# Swapping nanobody side chains against Paim-1

A tryptophan set in a loop is the most distinctive residue of this site on Paim-1, an alpha-amylase inhibitor from Streptomyces olivaceoviridis. The site also takes in strands bearing tyrosines and valines, and loops with smaller side chains.

Target sequence: ASEPAPACVVMYESWRYTTAANNCADTVSVSVAYQDGATGPCATLPPGAVTTVGEGYLGEHGHPDHLALCPSS

Starting nanobody: QVQLVESGGALVQPGGSLRLSCAASGFTDSILAMRWYRQAPGKEREWVAAILIRNDLPTYEDSVKGRFTISRDDARNTVYLQMNSLKPEDTAVYYCAALTIPDYDSPDDEYLYQHWGQGTQVTVSS

Backbone model:
Amino acid sequence: ASEPAPACVVMYESWRYTTAANNCADTVSVSVAYQDGATGPCATLPPGAVTTVGEGYLGEHGHPDHLALCPSS
Amino acid sequence: QVQLVESGGALVQPGGSLRLSCAASGFTDSILAMRWYRQAPGKEREWVAAILIRNDLPTYEDSVKGRFTISRDDARNTVYLQMNSLKPEDTAVYYCAALTIPDYDSPDDEYLYQHWGQGTQVTVSS
């Protein structure tokens, strides 16, 4: 089952993009979970990385809800 | 729109202590996290420690755990890195960084941005 991402991984939603920032000491793999039940692709973030993980809130799936851990192996 | 100024770097003997400061100004309400990086001569810049502003959650790179403490003083918009039990391998330029939300006045409202200070030199030698 997918677990919520650690608290040190930050999600930021804008109108165009949903972004994840890894503020943890370890590499994490996360996907965005939207309020409509959709999920984005798995992204692997080294410590300090910032990357887009999906569409923002005006996209097909509306507002993101949270980041979830995704299987790394 | 966010400016960062580091201070506190010095020459110290092994086993010594230093406290680095990073003063933030400008749109400091936009800051989600404050981070410390370091870059030793001939090496790539590496992440050292971070603190999330929303809950003061600190995180540390393994080699500094138990020796370094990140903290902040919200009244002064200042983040500190207390460095104890310093080793020669801690010698580096230390950079403060701030992870910020986009400026909504910008036409390219895209990503979180990371702003950097100019760095402060820490030298640990006998």

Residues are numbered sequentially along each chain, not by an antibody scheme. Each candidate is made from the working design, the best so far, and compared with it. However believable they seem, all structures and binding effects here are computed, not measured.

## Glu110Asp

Q: What comes of shortening the binder's acidic CDR3 residue with Glu110Asp?

A: Predicted binding is essentially unchanged. Neither the starting nanobody nor this candidate can be placed reliably on the target, so there are no trustworthy contacts to compare. The start remains the working design.

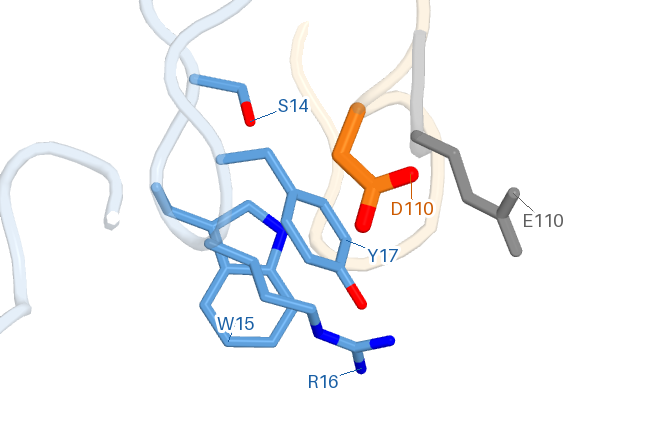
Glu110Asp, with the old side chain in gray, the new one in orange, and target residues Ser14, Trp15, Arg16 and Tyr17 in blue. Throughout, dashed lines are the polar contacts of just the one model drawn; a bond that most other predictions lack is treated as absent in the text.

## Arg54Gly and Glu110Asp

Q: What if Arg54Gly in CDR2 accompanies Glu110Asp?

A: The candidate is about level by the score. Glycine removes a positive charge and allows the loop more freedom, but the nanobody still has no settled position on the target. Neither swap is kept.

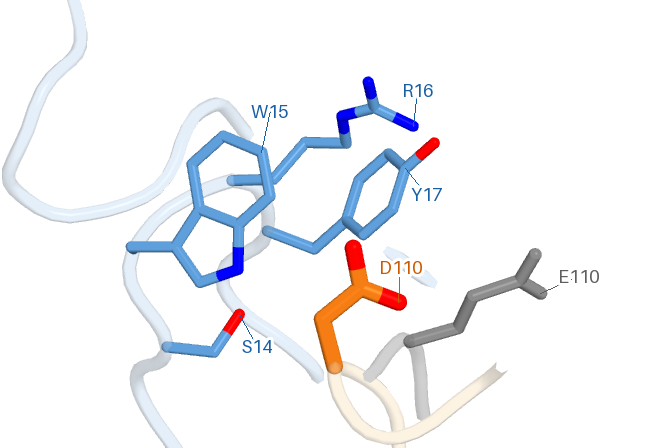
Glu110Asp is shown with target Ser14, Trp15, Arg16 and Tyr17.

## Thr59Phe

Q: How does Thr59Phe in CDR2 fare?

A: It is predicted to boost binding. The nanobody now takes up a credible pose, with Phe59 lying against the target's Cys8 and Asn23. A broad ring can probably cover these loop residues in a way that a small, polar threonine cannot. Phe59 enters the working design.

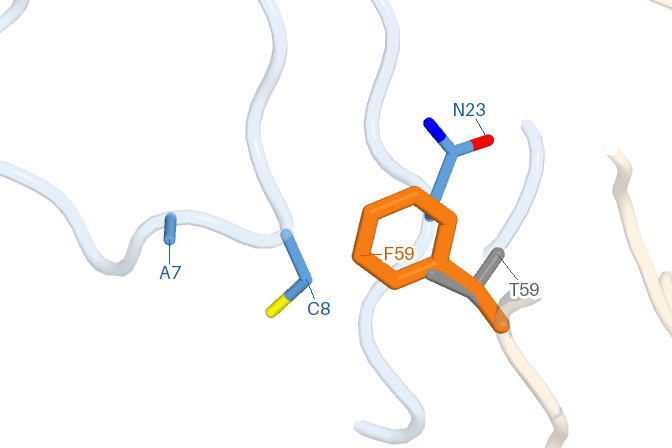
Thr59Phe near target Ala7, Cys8 and Asn23, with the old binder laid onto the new pose.

## Phe59Asn

Q: What happens when Phe59Asn puts an amide at the same position?

A: This candidate is probably inferior by the score. Asn59 hydrogen-bonds to the backbone of target Asn23 and touches Asn23 and Cys24, but gives up the ring's contact with Cys8.

The pose also shifts. Binder Trp47 moves from target Asn23 to Ala25, while binder Leu57 and Pro102 reach Cys8 and Tyr12, respectively. Binder Leu32 leaves Tyr12, and binder Tyr37 loses its hydrogen bond to the backbone of target Gly48. The gains seem not to repay the losses, and Phe59 stays.

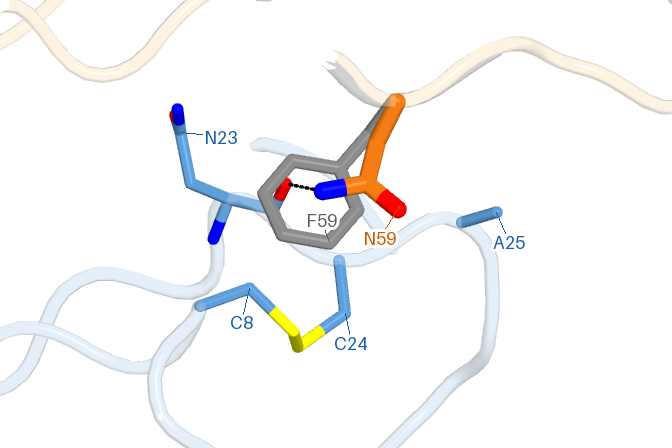
Phe59Asn near target Cys8, Asn23, Cys24 and Ala25, with the old binder overlaid on the new pose.

## Arg35His

Q: What does Arg35His do in CDR1?

A: It is predicted to diminish binding sharply. Arg35 hydrogen-bonds to target Asn23 and to the backbone of Asn22 and Gly48, and also rests against Gly48. With histidine, no reliable pose remains. A shorter, mostly neutral ring presumably lacks the reach and the spread of hydrogen-bond donors needed to span those residues. Arg35 is retained.

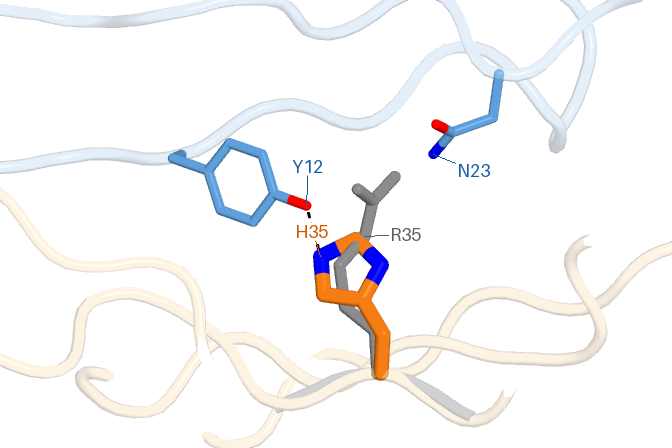
Arg35His with target Tyr12 and Asn23, the old binder superimposed on the new pose.

## Leu99Thr

Q: How does the binder respond to Leu99Thr in CDR3?

A: By the score, the result is far inferior. Leu99 makes a hydrophobic contact with Val50 on a target strand, whereas the threonine candidate cannot be placed with confidence. Threonine is likely too short and polar for this spot, so leucine stays.

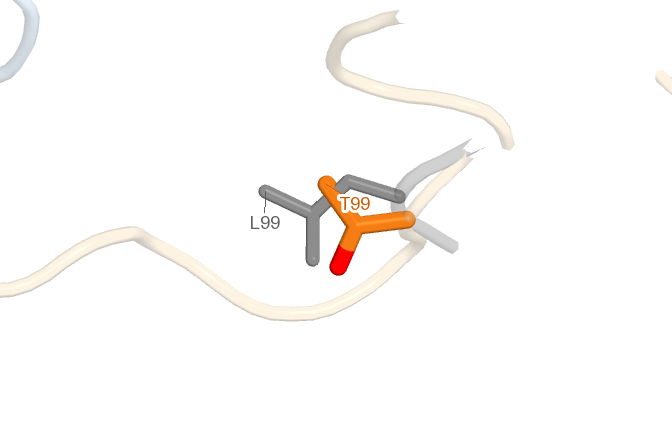
Leu99Thr, with the old binder laid onto the new pose.

## Leu32Ile and Glu110Asp

Q: What follows from pairing Leu32Ile in CDR1 with Glu110Asp in CDR3?

A: The pair is predicted to diminish binding, though with some doubt. Ile32 touches target Tyr12, as leucine does. Glu110 grazes the target from Ser14 to Tyr17, while Asp110 brushes Val50 and Thr51 instead.

Elsewhere, binder Tyr104, Asp109 and Tyr113 gain contacts with target Trp15, Thr52 and Tyr17, respectively. Binder Trp47 loses target Cys24, and binder Leu112 loses Tyr12 and Thr19. These mixed changes single out neither swap, and both are dropped.

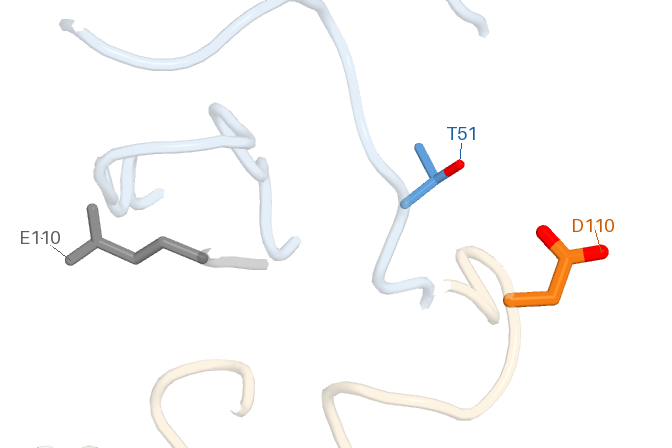
Glu110Asp beside target Thr51, with the old binder overlaid on the new pose.

## Asp108Thr

Q: What is the effect of removing a CDR3 charge with Asp108Thr?

A: Predicted binding holds steady. Asp108 has no lasting target contact, while Thr108 forms a backbone hydrogen bond with target Arg16. Binder Asp109 also gains a salt bridge to Arg16, and binder Tyr111 meets target Ser14. The contacts do not explain why these additions bring no benefit. The swap is not kept.

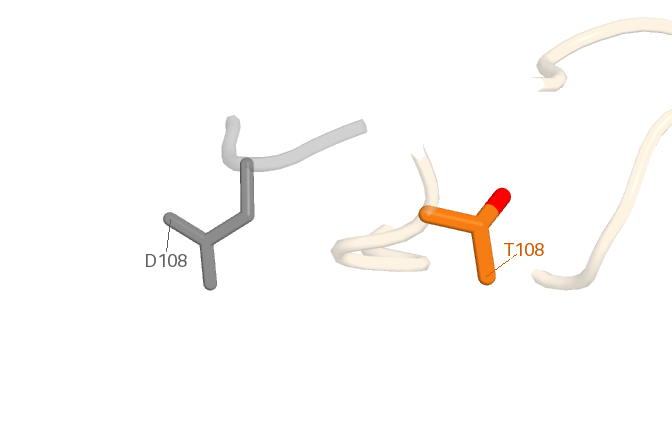
Asp108Thr, with the old binder superimposed on the new pose.

## Arg35Tyr and Phe59Asn

Q: How do Arg35Tyr in CDR1 and Phe59Asn in CDR2 perform together?

A: They are predicted to diminish binding greatly. The candidate has no dependable pose to replace the one in which Arg35 bonds to target Asn22, Asn23 and Gly48 and Phe59 covers Cys8 and Asn23. Phe59Asn alone preserves a pose, which suggests that replacing the arginine adds substantial harm. Neither swap is adopted.

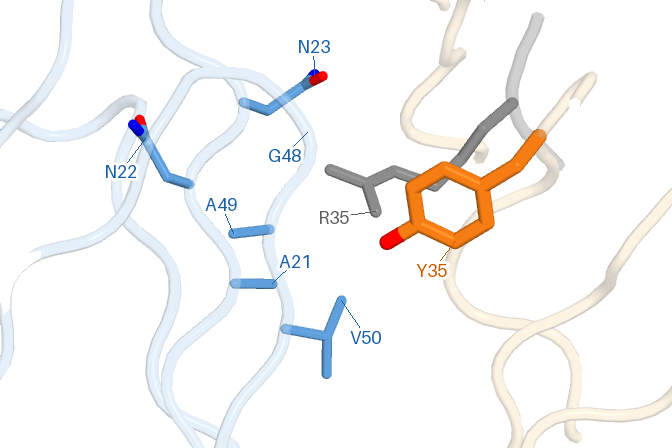
Arg35Tyr among target Ala21, Asn22, Asn23, Gly48, Ala49 and Val50.

## Arg35Phe and Pro107Trp

Q: What about Arg35Phe in CDR1 with Pro107Trp in CDR3?

A: This candidate is far inferior by the score, and its placement is uncertain. Pro107 only skims target Arg16, whereas Arg35 makes side-chain hydrogen bonds that phenylalanine cannot. Their loss is the likelier cause, although the bulky tryptophan may contribute. The working design stands.

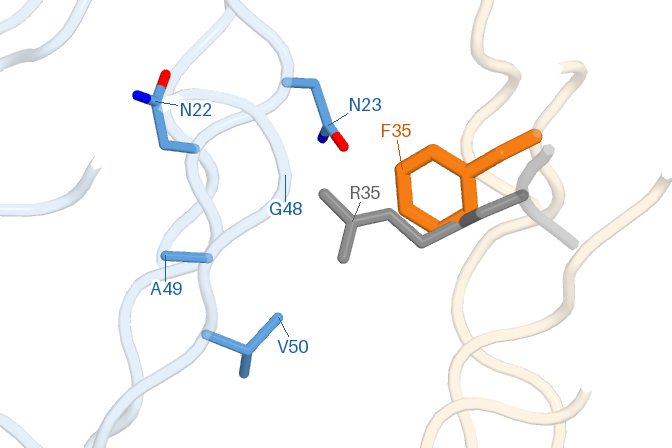
Arg35Phe with target Asn22, Asn23, Gly48, Ala49 and Val50.

## Ile101Tyr

Q: Where does Ile101Tyr in CDR3 lead?

A: It gives a candidate that is superior by the score. Ile101 makes no consistent contact, but Tyr101 hydrogen-bonds to the backbone of target Glu13. Tyrosine's length and polar tip plausibly suit a backbone group that isoleucine's side chain cannot bond with. Tyr101 is carried forward alongside Phe59.

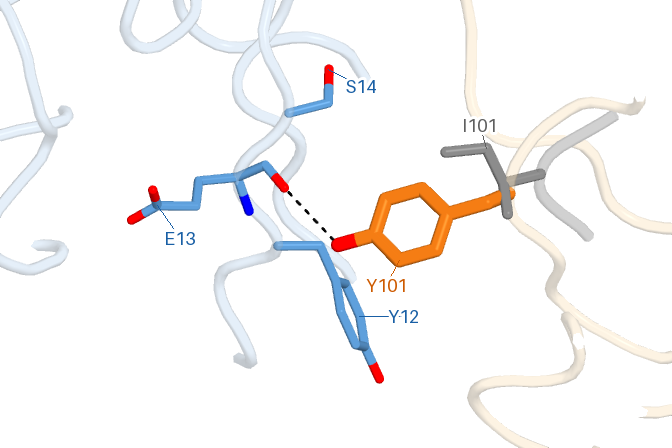
Ile101Tyr beside target Tyr12, Glu13 and Ser14.

## Phe59Thr

Q: With Tyr101 in place, what happens when Phe59Thr restores the original CDR2 residue?

A: The reversal is predicted to diminish binding severely. The ring's packing against target Cys8 and Asn23 goes, and the well-defined pose goes with it. Tyr101 apparently cannot compensate, so Phe59 remains.

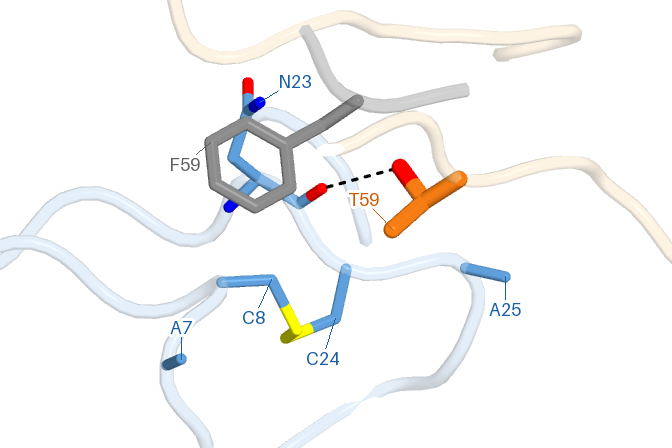
Phe59Thr with target Ala7, Cys8, Asn23, Cys24 and Ala25.

## Ala50Thr and Leu112Tyr

Q: What results from Ala50Thr in CDR2 together with Leu112Tyr in CDR3?

A: The combination is predicted to boost binding. Binder Ala50 already touches target Asn23, and Thr50 keeps that contact while adding a hydrogen bond, as suits a small hydroxyl group beside an amide.

Tyr112, in contrast, gives up leucine's packing against target Tyr12 and Thr19, and binder Tyr101 loses its bond to Glu13. The contacts point to Thr50 as the helpful swap, but this candidate alone cannot establish that. Both join the working design.

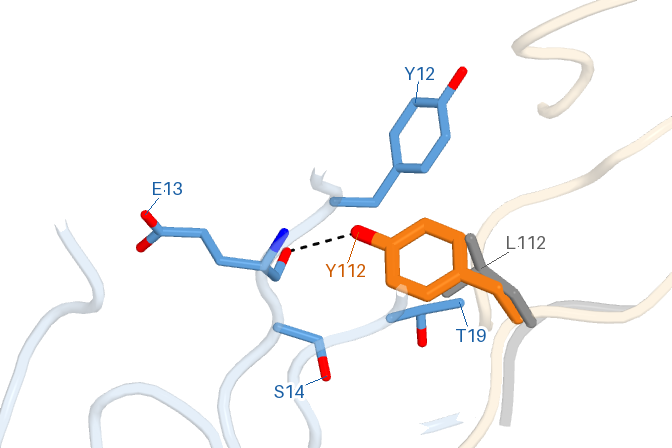
Leu112Tyr with target Tyr12, Glu13, Ser14 and Thr19.

## Tyr112Leu

Q: What if Tyr112Leu undoes the CDR3 half of that pair?

A: By the score, it is roughly a tie. Unlike tyrosine, Leu112 settles against target Tyr12 and Thr19. Binder Tyr101 regains its bond to the Glu13 backbone, and binder Glu110 meets target Trp15.

Of the previous pair, only Ala50Thr is left here, so the earlier gain appears to belong to Thr50. With no clear advantage for leucine, the working design keeps Tyr112.

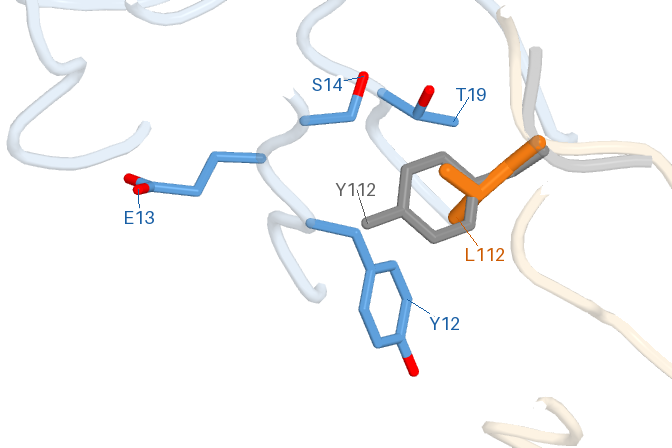
Tyr112Leu with target Tyr12, Glu13, Ser14 and Thr19.

## Thr50Tyr and Tyr112Thr

Q: How does a candidate with Thr50Tyr in CDR2 and Tyr112Thr in CDR3 compare?

A: It is far inferior by the score. Thr50's close, hydrogen-bonded fit with target Asn23 is gone, and no convincing pose emerges. Since Tyr112 has no stable contact to lose, crowding by the large ring at binder position 50 is a reasonable but unproven explanation. Both swaps are discarded.

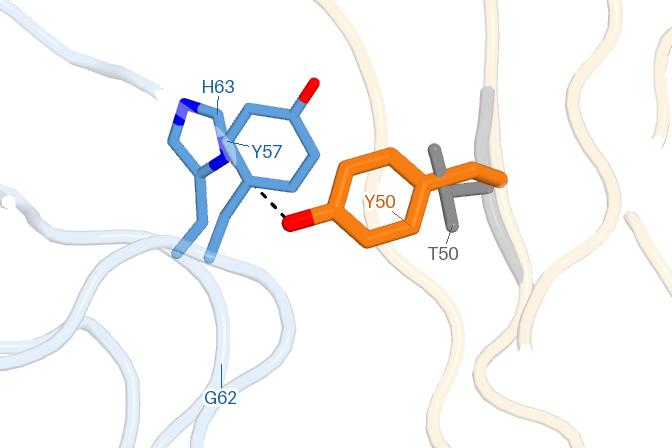
Thr50Tyr with target Tyr57, Gly62 and His63, the old binder laid onto the new pose.

## Arg35Ser and Tyr112His

Q: What do Arg35Ser in CDR1 and Tyr112His in CDR3 bring?

A: Together they are predicted to diminish binding steeply, leaving the pose unresolved. Serine can hydrogen-bond, but is probably too short to link target Asn22, Asn23 and Gly48 as arginine does. Tyr112 has no regular partner on the target, making its swap the less likely cause. Neither is retained.

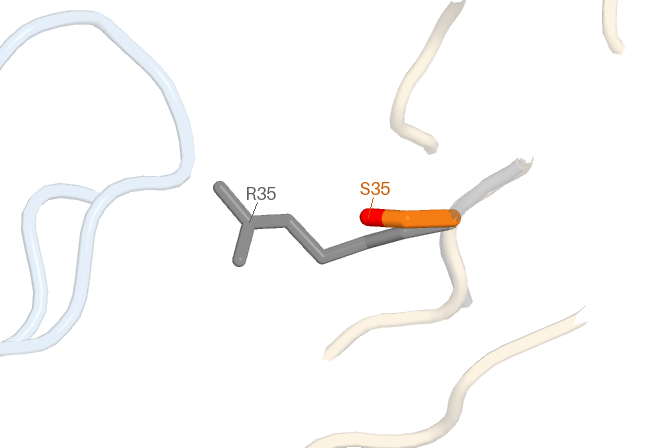
Arg35Ser, with the old binder overlaid on the new pose.

## Tyr104Glu and Tyr112Leu

Q: What happens when CDR3 receives both Tyr104Glu and Tyr112Leu?

A: Predicted binding scarcely moves. Glu104 loses the tyrosine's contact with target Trp15. As with Tyr112Leu alone, binder Leu112 picks up target Tyr12 and Thr19, binder Tyr101 bonds to the Glu13 backbone, and binder Glu110 touches Trp15. The similar outcome suggests that the ring at 104 is dispensable in this setting. The working design is unchanged.

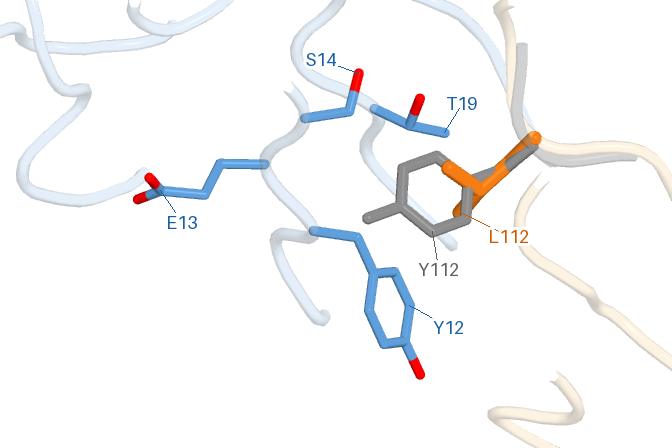
Tyr112Leu beside target Tyr12, Glu13, Ser14 and Thr19.

## Glu110Arg and Tyr112Phe

Q: How does the charge reversal Glu110Arg fare with Tyr112Phe, both in CDR3?

A: The candidate is on a par with the working design by the score. Neither old residue holds a steady contact. Phe112 now lies against target Tyr12, Ser14 and Thr19, Arg110 lies against target Arg16 and Tyr17, and binder Phe59 reaches Ala7. However, Arg110 brings its positive charge close to that of Arg16, and repulsion may offset the extra packing. Neither swap goes forward.

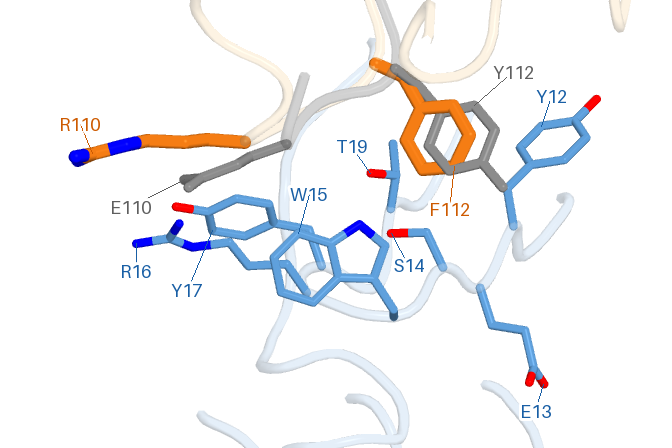
Tyr112Phe and Glu110Arg with target Tyr12 through Tyr17 and Thr19.

## Arg35Asp

Q: What does reversing a CDR1 charge with Arg35Asp do?

A: It is predicted to diminish binding by a wide margin, and the nanobody loses its defined placement. Arginine's bonds to target Asn23 and the backbone of Asn22 and Gly48 likely depend on its donor groups. A short, negative aspartate offers none and may repel the backbone oxygens. Arg35 stays.

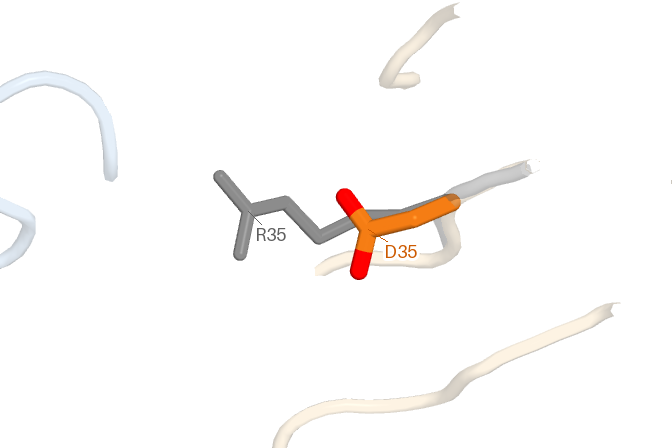
Arg35Asp, with the old binder superimposed on the new pose.

## Ala50Thr, Thr59Phe, Ile101Tyr and Leu112Tyr together

The best design overall carries these four swaps. It is far superior to the start by the score, and its predicted interface is moderately confident.

Final sequence: QVQLVESGGALVQPGGSLRLSCAASGFTDSILAMRWYRQAPGKEREWVATILIRNDLPFYEDSVKGRFTISRDDARNTVYLQMNSLKPEDTAVYYCAALTYPDYDSPDDEYYYQHWGQGTQVTVSS

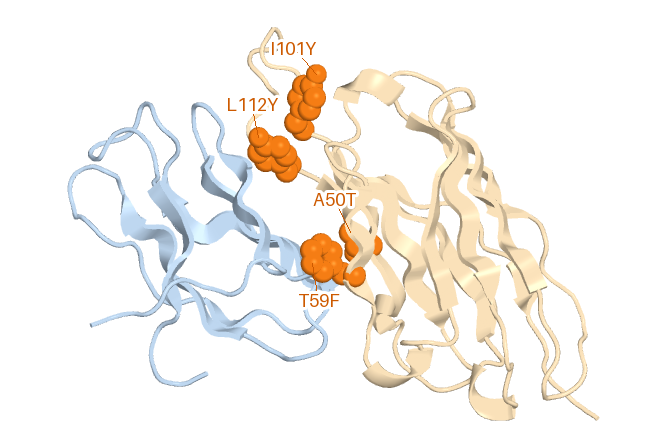
The whole final complex, with the target in pale blue, the binder in pale orange, and the side chains that differ from the start as orange spheres.

## What this target wants from a binder

The predictions favor a binder that surrounds target Asn23 and nearby Gly48. That means arginine at binder position 35 for long-reaching hydrogen bonds, phenylalanine at 59 to cover Cys8 and Asn23, and a small hydrogen-bonding threonine at 50. Framework Tyr37 and Trp47 complete this patch in the model, though neither is varied. Beside it, the predictions favor hydrophobic leucine at 99, which meets target Val50 and Tyr12 in the final complex.

Tyrosine is favored over isoleucine at 101, although its hydrogen bond is absent from the final model. Farther along CDR3, positions 104, 108, 110 and 112 appear more tolerant, with leucine, tyrosine and phenylalanine all accommodated at 112. Extra contacts around target Trp15 and Arg16 bring no clear predicted gain.

The predictions argue against replacing Arg35, against small polar residues at 59 or 99, and, less certainly, against a bulky ring at 50.